An exposed phenylalanine on a β-strand lay at the middle of the site, flanked by histidines and a hydrophobic loop. It belonged to the target, a bacterial MoaD/ThiS family protein, against which a nanobody (VHH) was designed. All structures and binding effects here were predicted by a model, and experiments might show otherwise.

Target sequence: MIRIIGHGILSRFACELEIDRPILLGELVERIGMSPDLVKDVVFVKGHFVIDGSTVIKDGDEIHLFLVMCGG

Starting nanobody: EVQLVESGGGLVQAGGSLRLSCAASGFISFILEDTWYRQAPGKEREWVAAIDSVGTTDYADSVKGRFTISRDNSKNTVYLQMNSLKPEDTAVYYCNVWIMYHDLRVTPYWGQGTQVTVSS

Computed backbone of the complex, before any changes:
């Protein structure tokens, strides 16, 4: 079970996902339906570090989503 | 290191108002989100309100329309204005801040809490 915790407006992406094997964050992002344009404005955090699309996500991982884009 | 200090709690009659403050000090880099939680005796901690890095606010249904979260970036301080207080709002209120650093480390920080007591 992977746990996704969305902060602010990203709370709509909050969910728990079952996986049979480790997957890349990039694949996870597609599975939860996040558009590529939105992804550019999101910071993904696992543990105490920002992660990217090539990061391997394993069973038991908790992923935090933060919006960081400023308008303007 | 970052320290958070909550203040503004106290005893107030039902229907009254309080303004909580959470002042952050130390090496403050990029704040991702400020959040208020509360915990009443014998209950689990409850999410109350949050404000993200772009200023978007969100509230628990139990406090919508009564509580307002805001932030003063020049003072690294987040506020919770609590109006129309009810006895069920009695709790210790905690401030939580997520900070991102230049080396991509992300750390959540917690304050010590401030007591709010609402009498009938």
């Amino acid at each position: 079970m992977i746990r996704i915790i969305g902060h602010g407006i990203l709370s709509r992406f909050a969910c728990e996902l079952e996986i049979d094997r480790p997957i890349l964050l990039g694949e996870l992002v597609e599975r939860i339906g996040m558009s590529p344009d939105l992804v550019k404005d999101v910071v993904f955090v696992k543990g105490h570090f920002v992660i990217d699309g090539s990061t391997v996500i394993k069973d038991g991982d908790e992923i935090h989503l933060f919006l960081v884009m400023c308008g303007g | 290191e970052v320290q958070l200090v909550e203040s503004g709690g106290g005893l107030v009659q039902a229907g009254g108002s309080l303004r909580l403050s959470c002042a952050a000090s130390g090496f403050i880099s990029f704040i991702l989100e400020d959040t208020w939680y509360r915990q009443a005796p014998g209950k689990e901690r409850e999410w109350v309100a949050a404000i993200d890095s772009v200023g978007t606010t969100d509230y628990a249904d139990s406090v919508k329309g009564r509580f307002t979260i805001s932030r003063d970036n020049s003072k690294n301080t987040v506020y919770l204005q609590m109006n129309s207080l009810k006895p069920e709002d009695t709790a210790v209120y905690y401030c939580n801040v997520w900070i991102m650093y230049h080396d991509l480390r992300v750390t959540p920080y917690w304050g010590q809490g401030t007591q709010v007591t609402v009498s009938s």

Numbering ran sequentially along each chain, without an antibody scheme. At the start, binder Leu32, Glu33 and Trp98 surrounded that phenylalanine, target Phe66. CDR2 lay beside target Leu67 and Met69, while CDR3 formed backbone hydrogen bonds with target His48 and Val50. Each mutant was compared with the parent sequence, meaning the best design up to that point.

## E33Q and R105S

Combining E33Q in CDR1 with R105S in CDR3 lowered predicted affinity. Binder Gln33 still rested against target His7 and Phe66 but lacked the glutamate's hydrogen bond to His7, while Ser105 kept the arginine's contact with target Phe49. The lost bond was a plausible cause, as a carboxylate is a stronger acceptor than an amide, but neither substitution was tested alone.

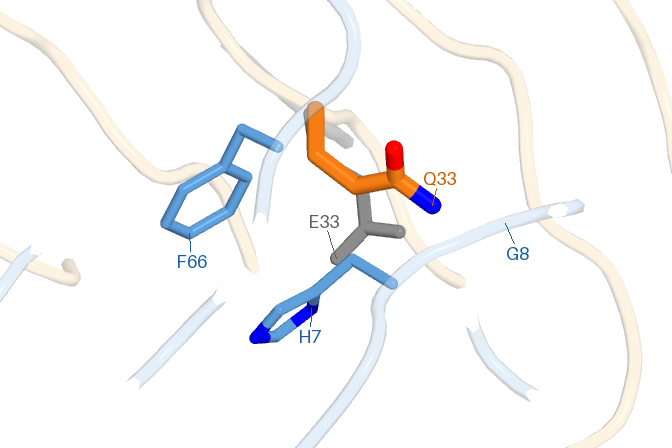
E33Q beside target His7, Gly8 and Phe66, with the old side chain in gray, the new one in orange and target residues in blue. These views use one predicted model apiece and draw its polar contacts as dashes; a bond that most other predictions lack is treated as absent in the text.

## S53T

With S53T in CDR2, predicted affinity was lower. Serine and threonine both hydrogen-bonded to the backbone of target Leu67, so the contacts did not explain the difference. The extra methyl group may have fitted poorly so close to the target.

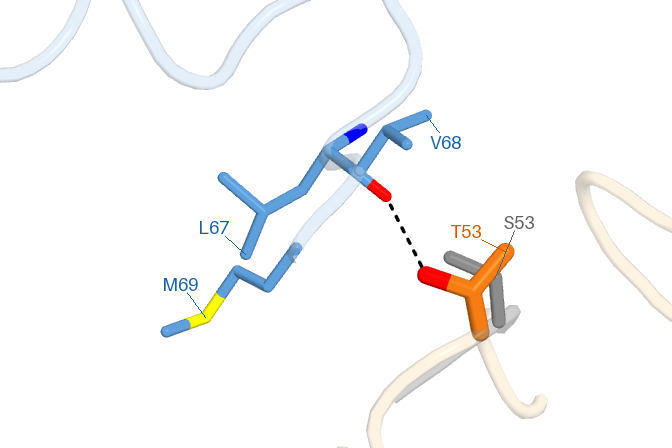
S53T beside target Leu67, Val68 and Met69.

## L32Y and T56R

The mutant carrying L32Y in CDR1 and T56R in CDR2 had far lower predicted affinity. Binder Leu32 had sat against target Phe66, and Thr56 had only grazed target Ile9. Both replacements were bulkier, but the mutant could not be placed reliably on the target, so crowding remained a guess.

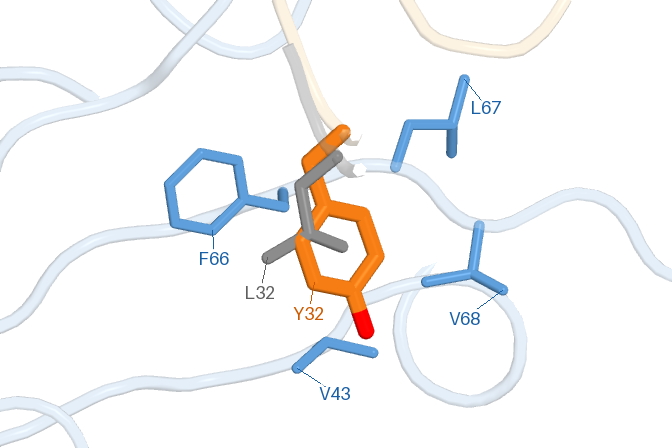
L32Y with target Val43, Phe66, Leu67 and Val68.

## L104D and V106S

Two CDR3 substitutions, L104D and V106S, sent predicted affinity much lower. In the parent sequence, Leu104 and Val106 lay against target Val50 and Val45, respectively, and their backbones bonded to target Val50 and His48. No trustworthy model of the new complex emerged. Putting polar groups beside two target valines may have been costly, although each substitution's share was unknown.

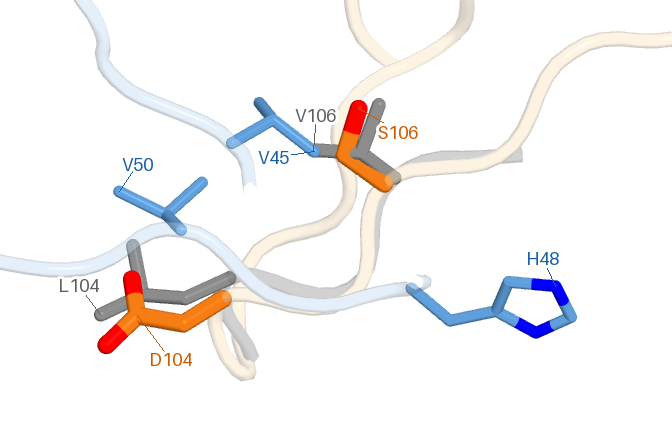
V106S and L104D with target Val45, His48 and Val50.

## D58Y and L104T

Predicted affinity for D58Y in CDR2 with L104T in CDR3 was higher, and this mutant replaced the starting design as the parent sequence. Binder Asp58 had made no lasting contact, whereas Tyr58 reached target Gly8 and Ile9. Binder Thr104 gave up the leucine's packing against target Val50 but retained the backbone hydrogen bond. The tyrosine seemed the likelier contributor, since an aromatic ring can lie close over a glycine, though this pair could not separate the effects.

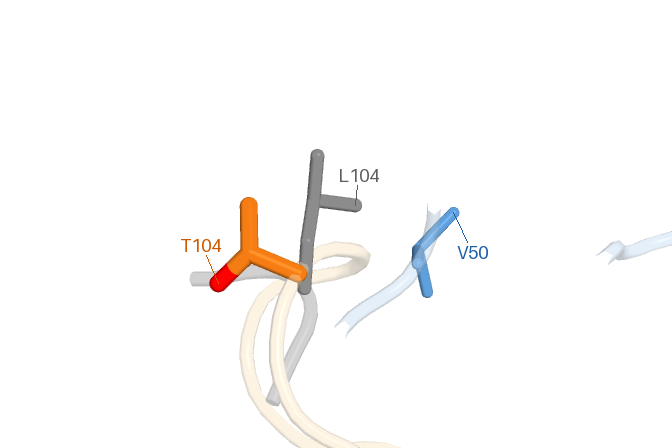
L104T next to target Val50.

## S29D and S53A

Adding S29D in CDR1 and S53A in CDR2 raised predicted affinity, and both were carried forward. Binder position 29 had no stable contact before or after. Ala53 traded the serine's hydrogen bond to the backbone of target Leu67 for contact with target Val68. A small nonpolar group may have suited this hydrophobic loop better than a hydroxyl, although an indirect effect of binder Asp29 could not be excluded.

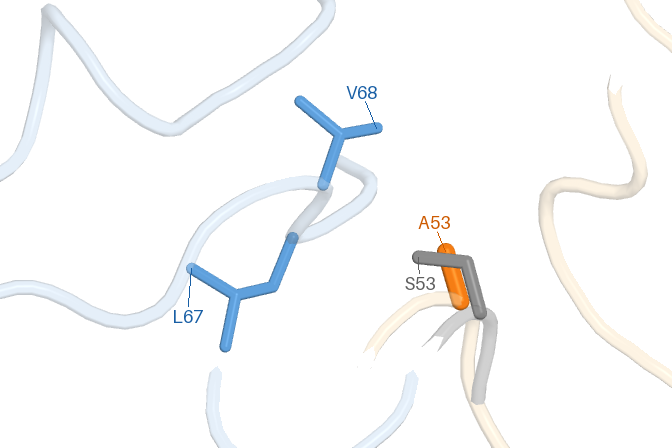
S53A beside target Leu67 and Val68.

## I99V

I99V in CDR3 left predicted affinity about the same and was not kept. Neither isoleucine nor valine engaged the target consistently, which probably explained why losing one carbon mattered so little.

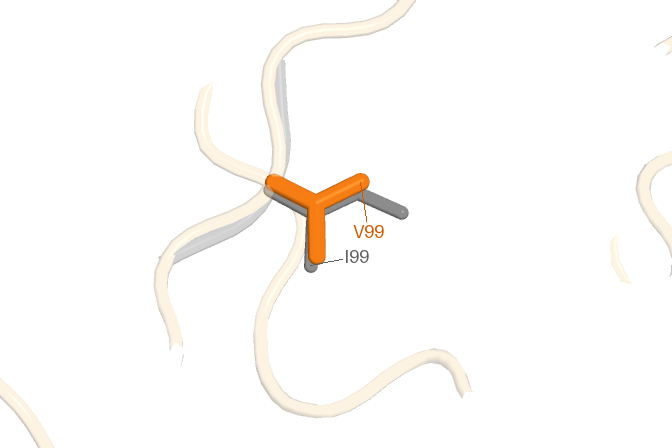
I99V, with no target residue near enough to be drawn.

## A53F and R105F

When A53F in CDR2 was paired with R105F in CDR3, predicted affinity fell. Binder Phe53 still touched target Val68, and Phe105 added target His48 to the existing contact with Phe49. Elsewhere, binder Glu33 gained a hydrogen bond to the backbone of target Gly8, while binder Met100 lost contact with target Val43. Taken with S53T, the result suggested limited room at position 53, though R105F could also have been responsible.

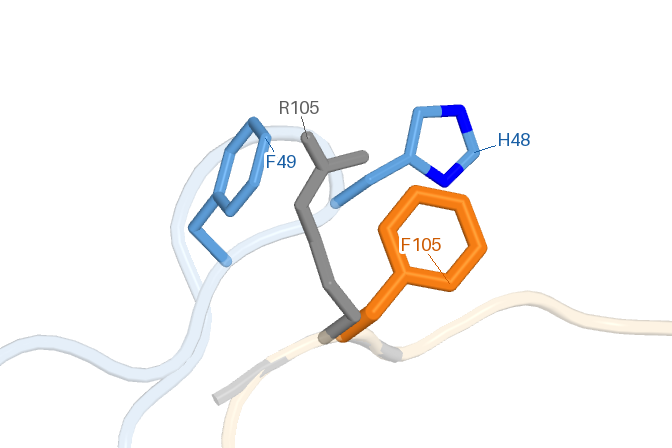
R105F with target His48 and Phe49.

## D103W

The CDR3 substitution D103W made no appreciable difference to predicted affinity. Binder Asp103 had just brushed target Val50, and the tryptophan settled against target Val43. The new hydrophobic contact brought no evident benefit, perhaps because it was peripheral, and the aspartate stayed.

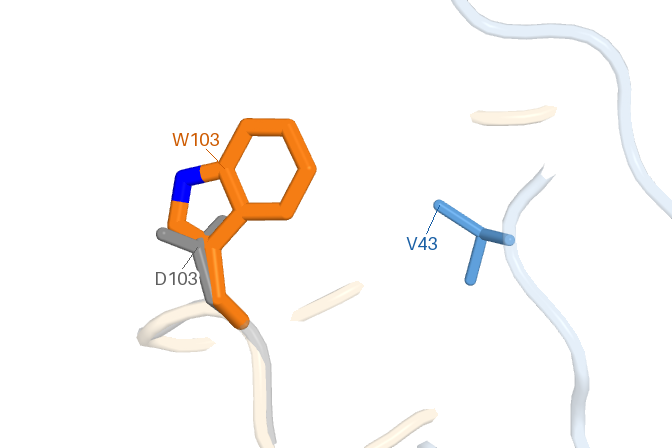
D103W next to target Val43.

## T56L

T56L in CDR2 gave higher predicted affinity and entered the parent sequence. Binder Thr56 had no persistent contact at this stage, and Leu56 only grazed target Leu67. So light a touch did not fully explain the gain, but leucine may have offered a more compatible, nonpolar neighbor for that side chain.

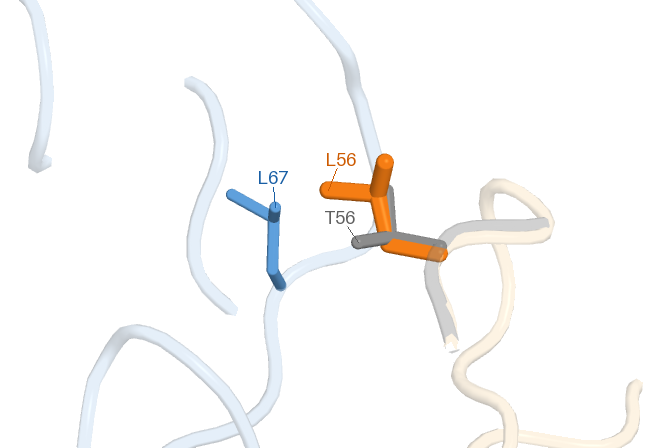
T56L next to target Leu67.

## D52I

After D52I in CDR2, predicted affinity was far lower. Binder Asp52 had scarcely reached target Leu67, whereas the isoleucine packed against it, and neighboring binder Ala53 lost its contact with target Val68. The branched side chain may have pushed CDR2 out of position, or the aspartate may have been supporting the loop's shape.

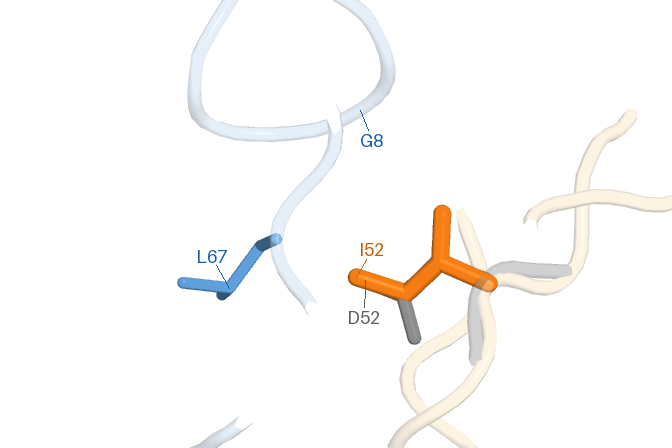
D52I with target Gly8 and Leu67.

## F30L and L32Y

Together, F30L and L32Y in CDR1 lowered predicted affinity sharply. Binder Leu30 lost the phenylalanine's contact with target Val68, while Tyr32 spread beyond target Phe66 to Val43 and Val68.

The surrounding interface also shifted. Binder Glu33 left target Phe66 and bonded to the backbone of target Gly8, and binder Ala53 and Val54 both came away from target Val68. New contacts from binder Val106 to target Phe66 and binder Pro108 to target His48 did not compensate. Both mutants containing L32Y fared badly, suggesting that tyrosine was too large here, although it was never tested alone.

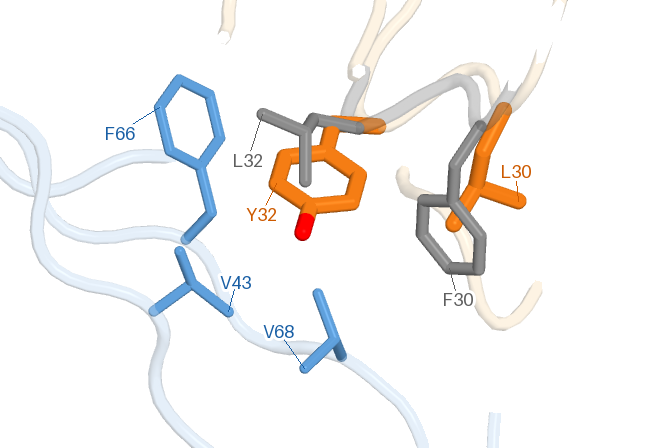
L32Y and F30L with target Val43, Phe66 and Val68.

## V54I and D103T

A mutant with V54I in CDR2 and D103T in CDR3 roughly matched the parent sequence in predicted affinity and was not adopted. Binder Val54 had touched target Val68, Met69 and Cys70, while isoleucine covered Leu67, Val68 and Met69, apparently an even exchange of hydrophobic contacts. Binder Thr103, like the aspartate, only skimmed target Val50.

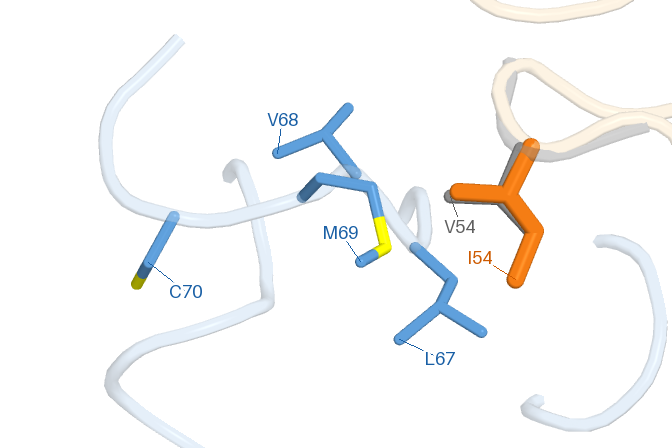
V54I with target Leu67, Val68, Met69 and Cys70.

## D52W

D52W in CDR2 produced a large drop in predicted affinity. Where the aspartate had lightly touched target Leu67, tryptophan lay against Gly8, Ile9 and Leu67. Binder Ala53 lost target Val68, as it had with D52I, and binder Tyr58 lost a hydrogen bond that it had by then formed to the backbone of target Ile9. Hydrophobic bulk at position 52 seemed to gain contacts at its neighbors' expense.

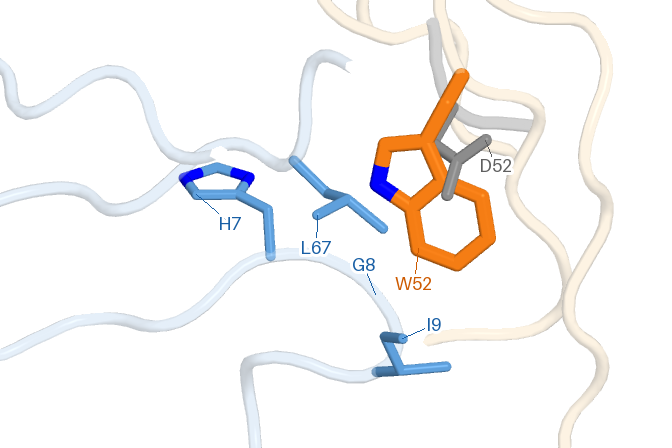
D52W with target His7, Gly8, Ile9 and Leu67.

## L56T and Y58D

L56T and Y58D restored two starting residues in CDR2, and predicted affinity came out lower. Binder position 56 exchanged a faint contact with target Leu67 for one with Ile9. Binder Asp58 lost the tyrosine's packing against target Gly8 and Ile9, along with the hydrogen bond to the Ile9 backbone. This was consistent with a useful tyrosine, but Leu56 had helped on its own, so its removal could also have accounted for the decline.

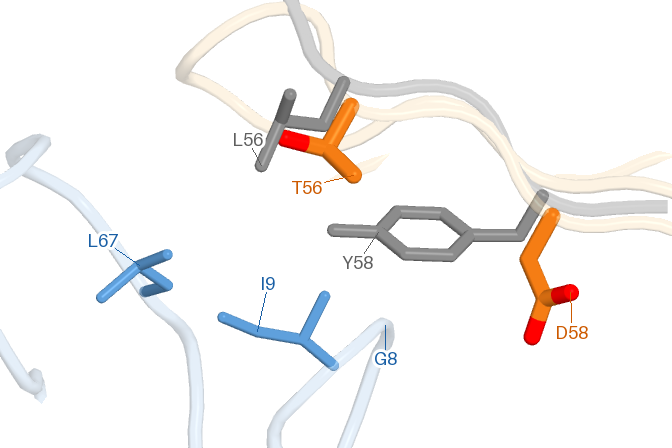
Y58D and L56T with target Gly8, Ile9 and Leu67.

## L32Q and D52T

For L32Q in CDR1 combined with D52T in CDR2, predicted affinity was much lower, and the parent sequence stood. Binder Leu32 had rested on target Phe66 and Asp52 had brushed target Leu67, but the mutant's placement was too uncertain to assign new contacts. A polar amide may have suited the aromatic ring poorly, and the aspartate may again have been needed to shape CDR2.

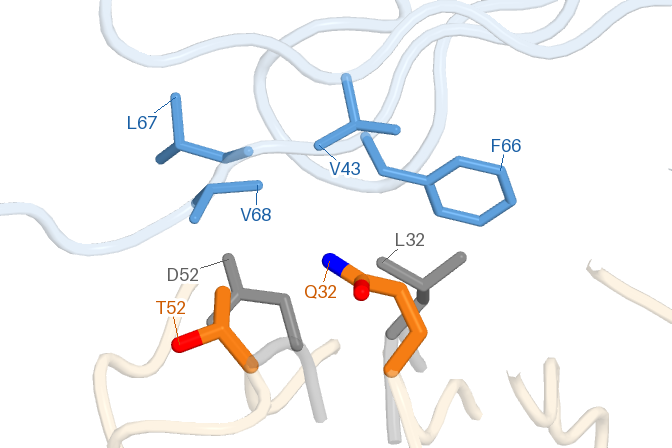
L32Q and D52T with target Val43, Phe66, Leu67 and Val68.

## The final design and the target's preferences

The best design was the parent sequence established by T56L. It carried S29D, S53A, T56L, D58Y and L104T, had far higher predicted affinity than the start, and its interface was modelled with confidence.

Final nanobody: EVQLVESGGGLVQAGGSLRLSCAASGFIDFILEDTWYRQAPGKEREWVAAIDAVGLTYYADSVKGRFTISRDNSKNTVYLQMNSLKPEDTAVYYCNVWIMYHDTRVTPYWGQGTQVTVSS

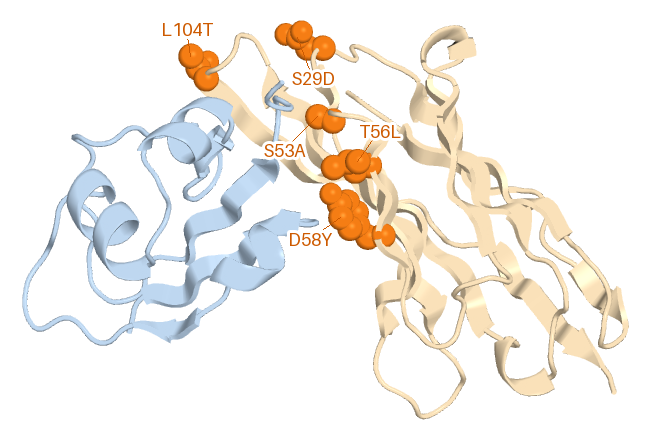
The whole final complex, with the target in pale blue, the binder in pale orange and side chains that differ from the start as orange spheres.

The predictions favored a largely hydrophobic center, with binder Leu32 and Trp98 on target Phe66, binder Phe30 on target Val68, and a glutamate at binder position 33 bonding to target His7. In CDR2 they favored a small Ala53 and an aliphatic residue at 54 against the target's Val68 loop, leucine at 56, and tyrosine at 58 over target Gly8 and Ile9.

In CDR3, the favored designs kept backbone hydrogen bonds from positions 104 and 106 to target Val50 and His48. Nonpolar Met100 and Val106 covered the nearby target valines, and Arg105 lay on target Phe49. Threonine was acceptable at binder position 104, and positions 99 and 103 tolerated the substitutions tried.

The predictions argued most clearly against replacing binder Asp52 with a larger hydrophobic residue, and also against threonine at 53. With less certainty, because the substitutions came in pairs, they disfavored tyrosine or glutamine at 32, phenylalanine at 53, and aspartate at 104 together with serine at 106. Added contacts tended not to raise predicted affinity when they displaced existing ones.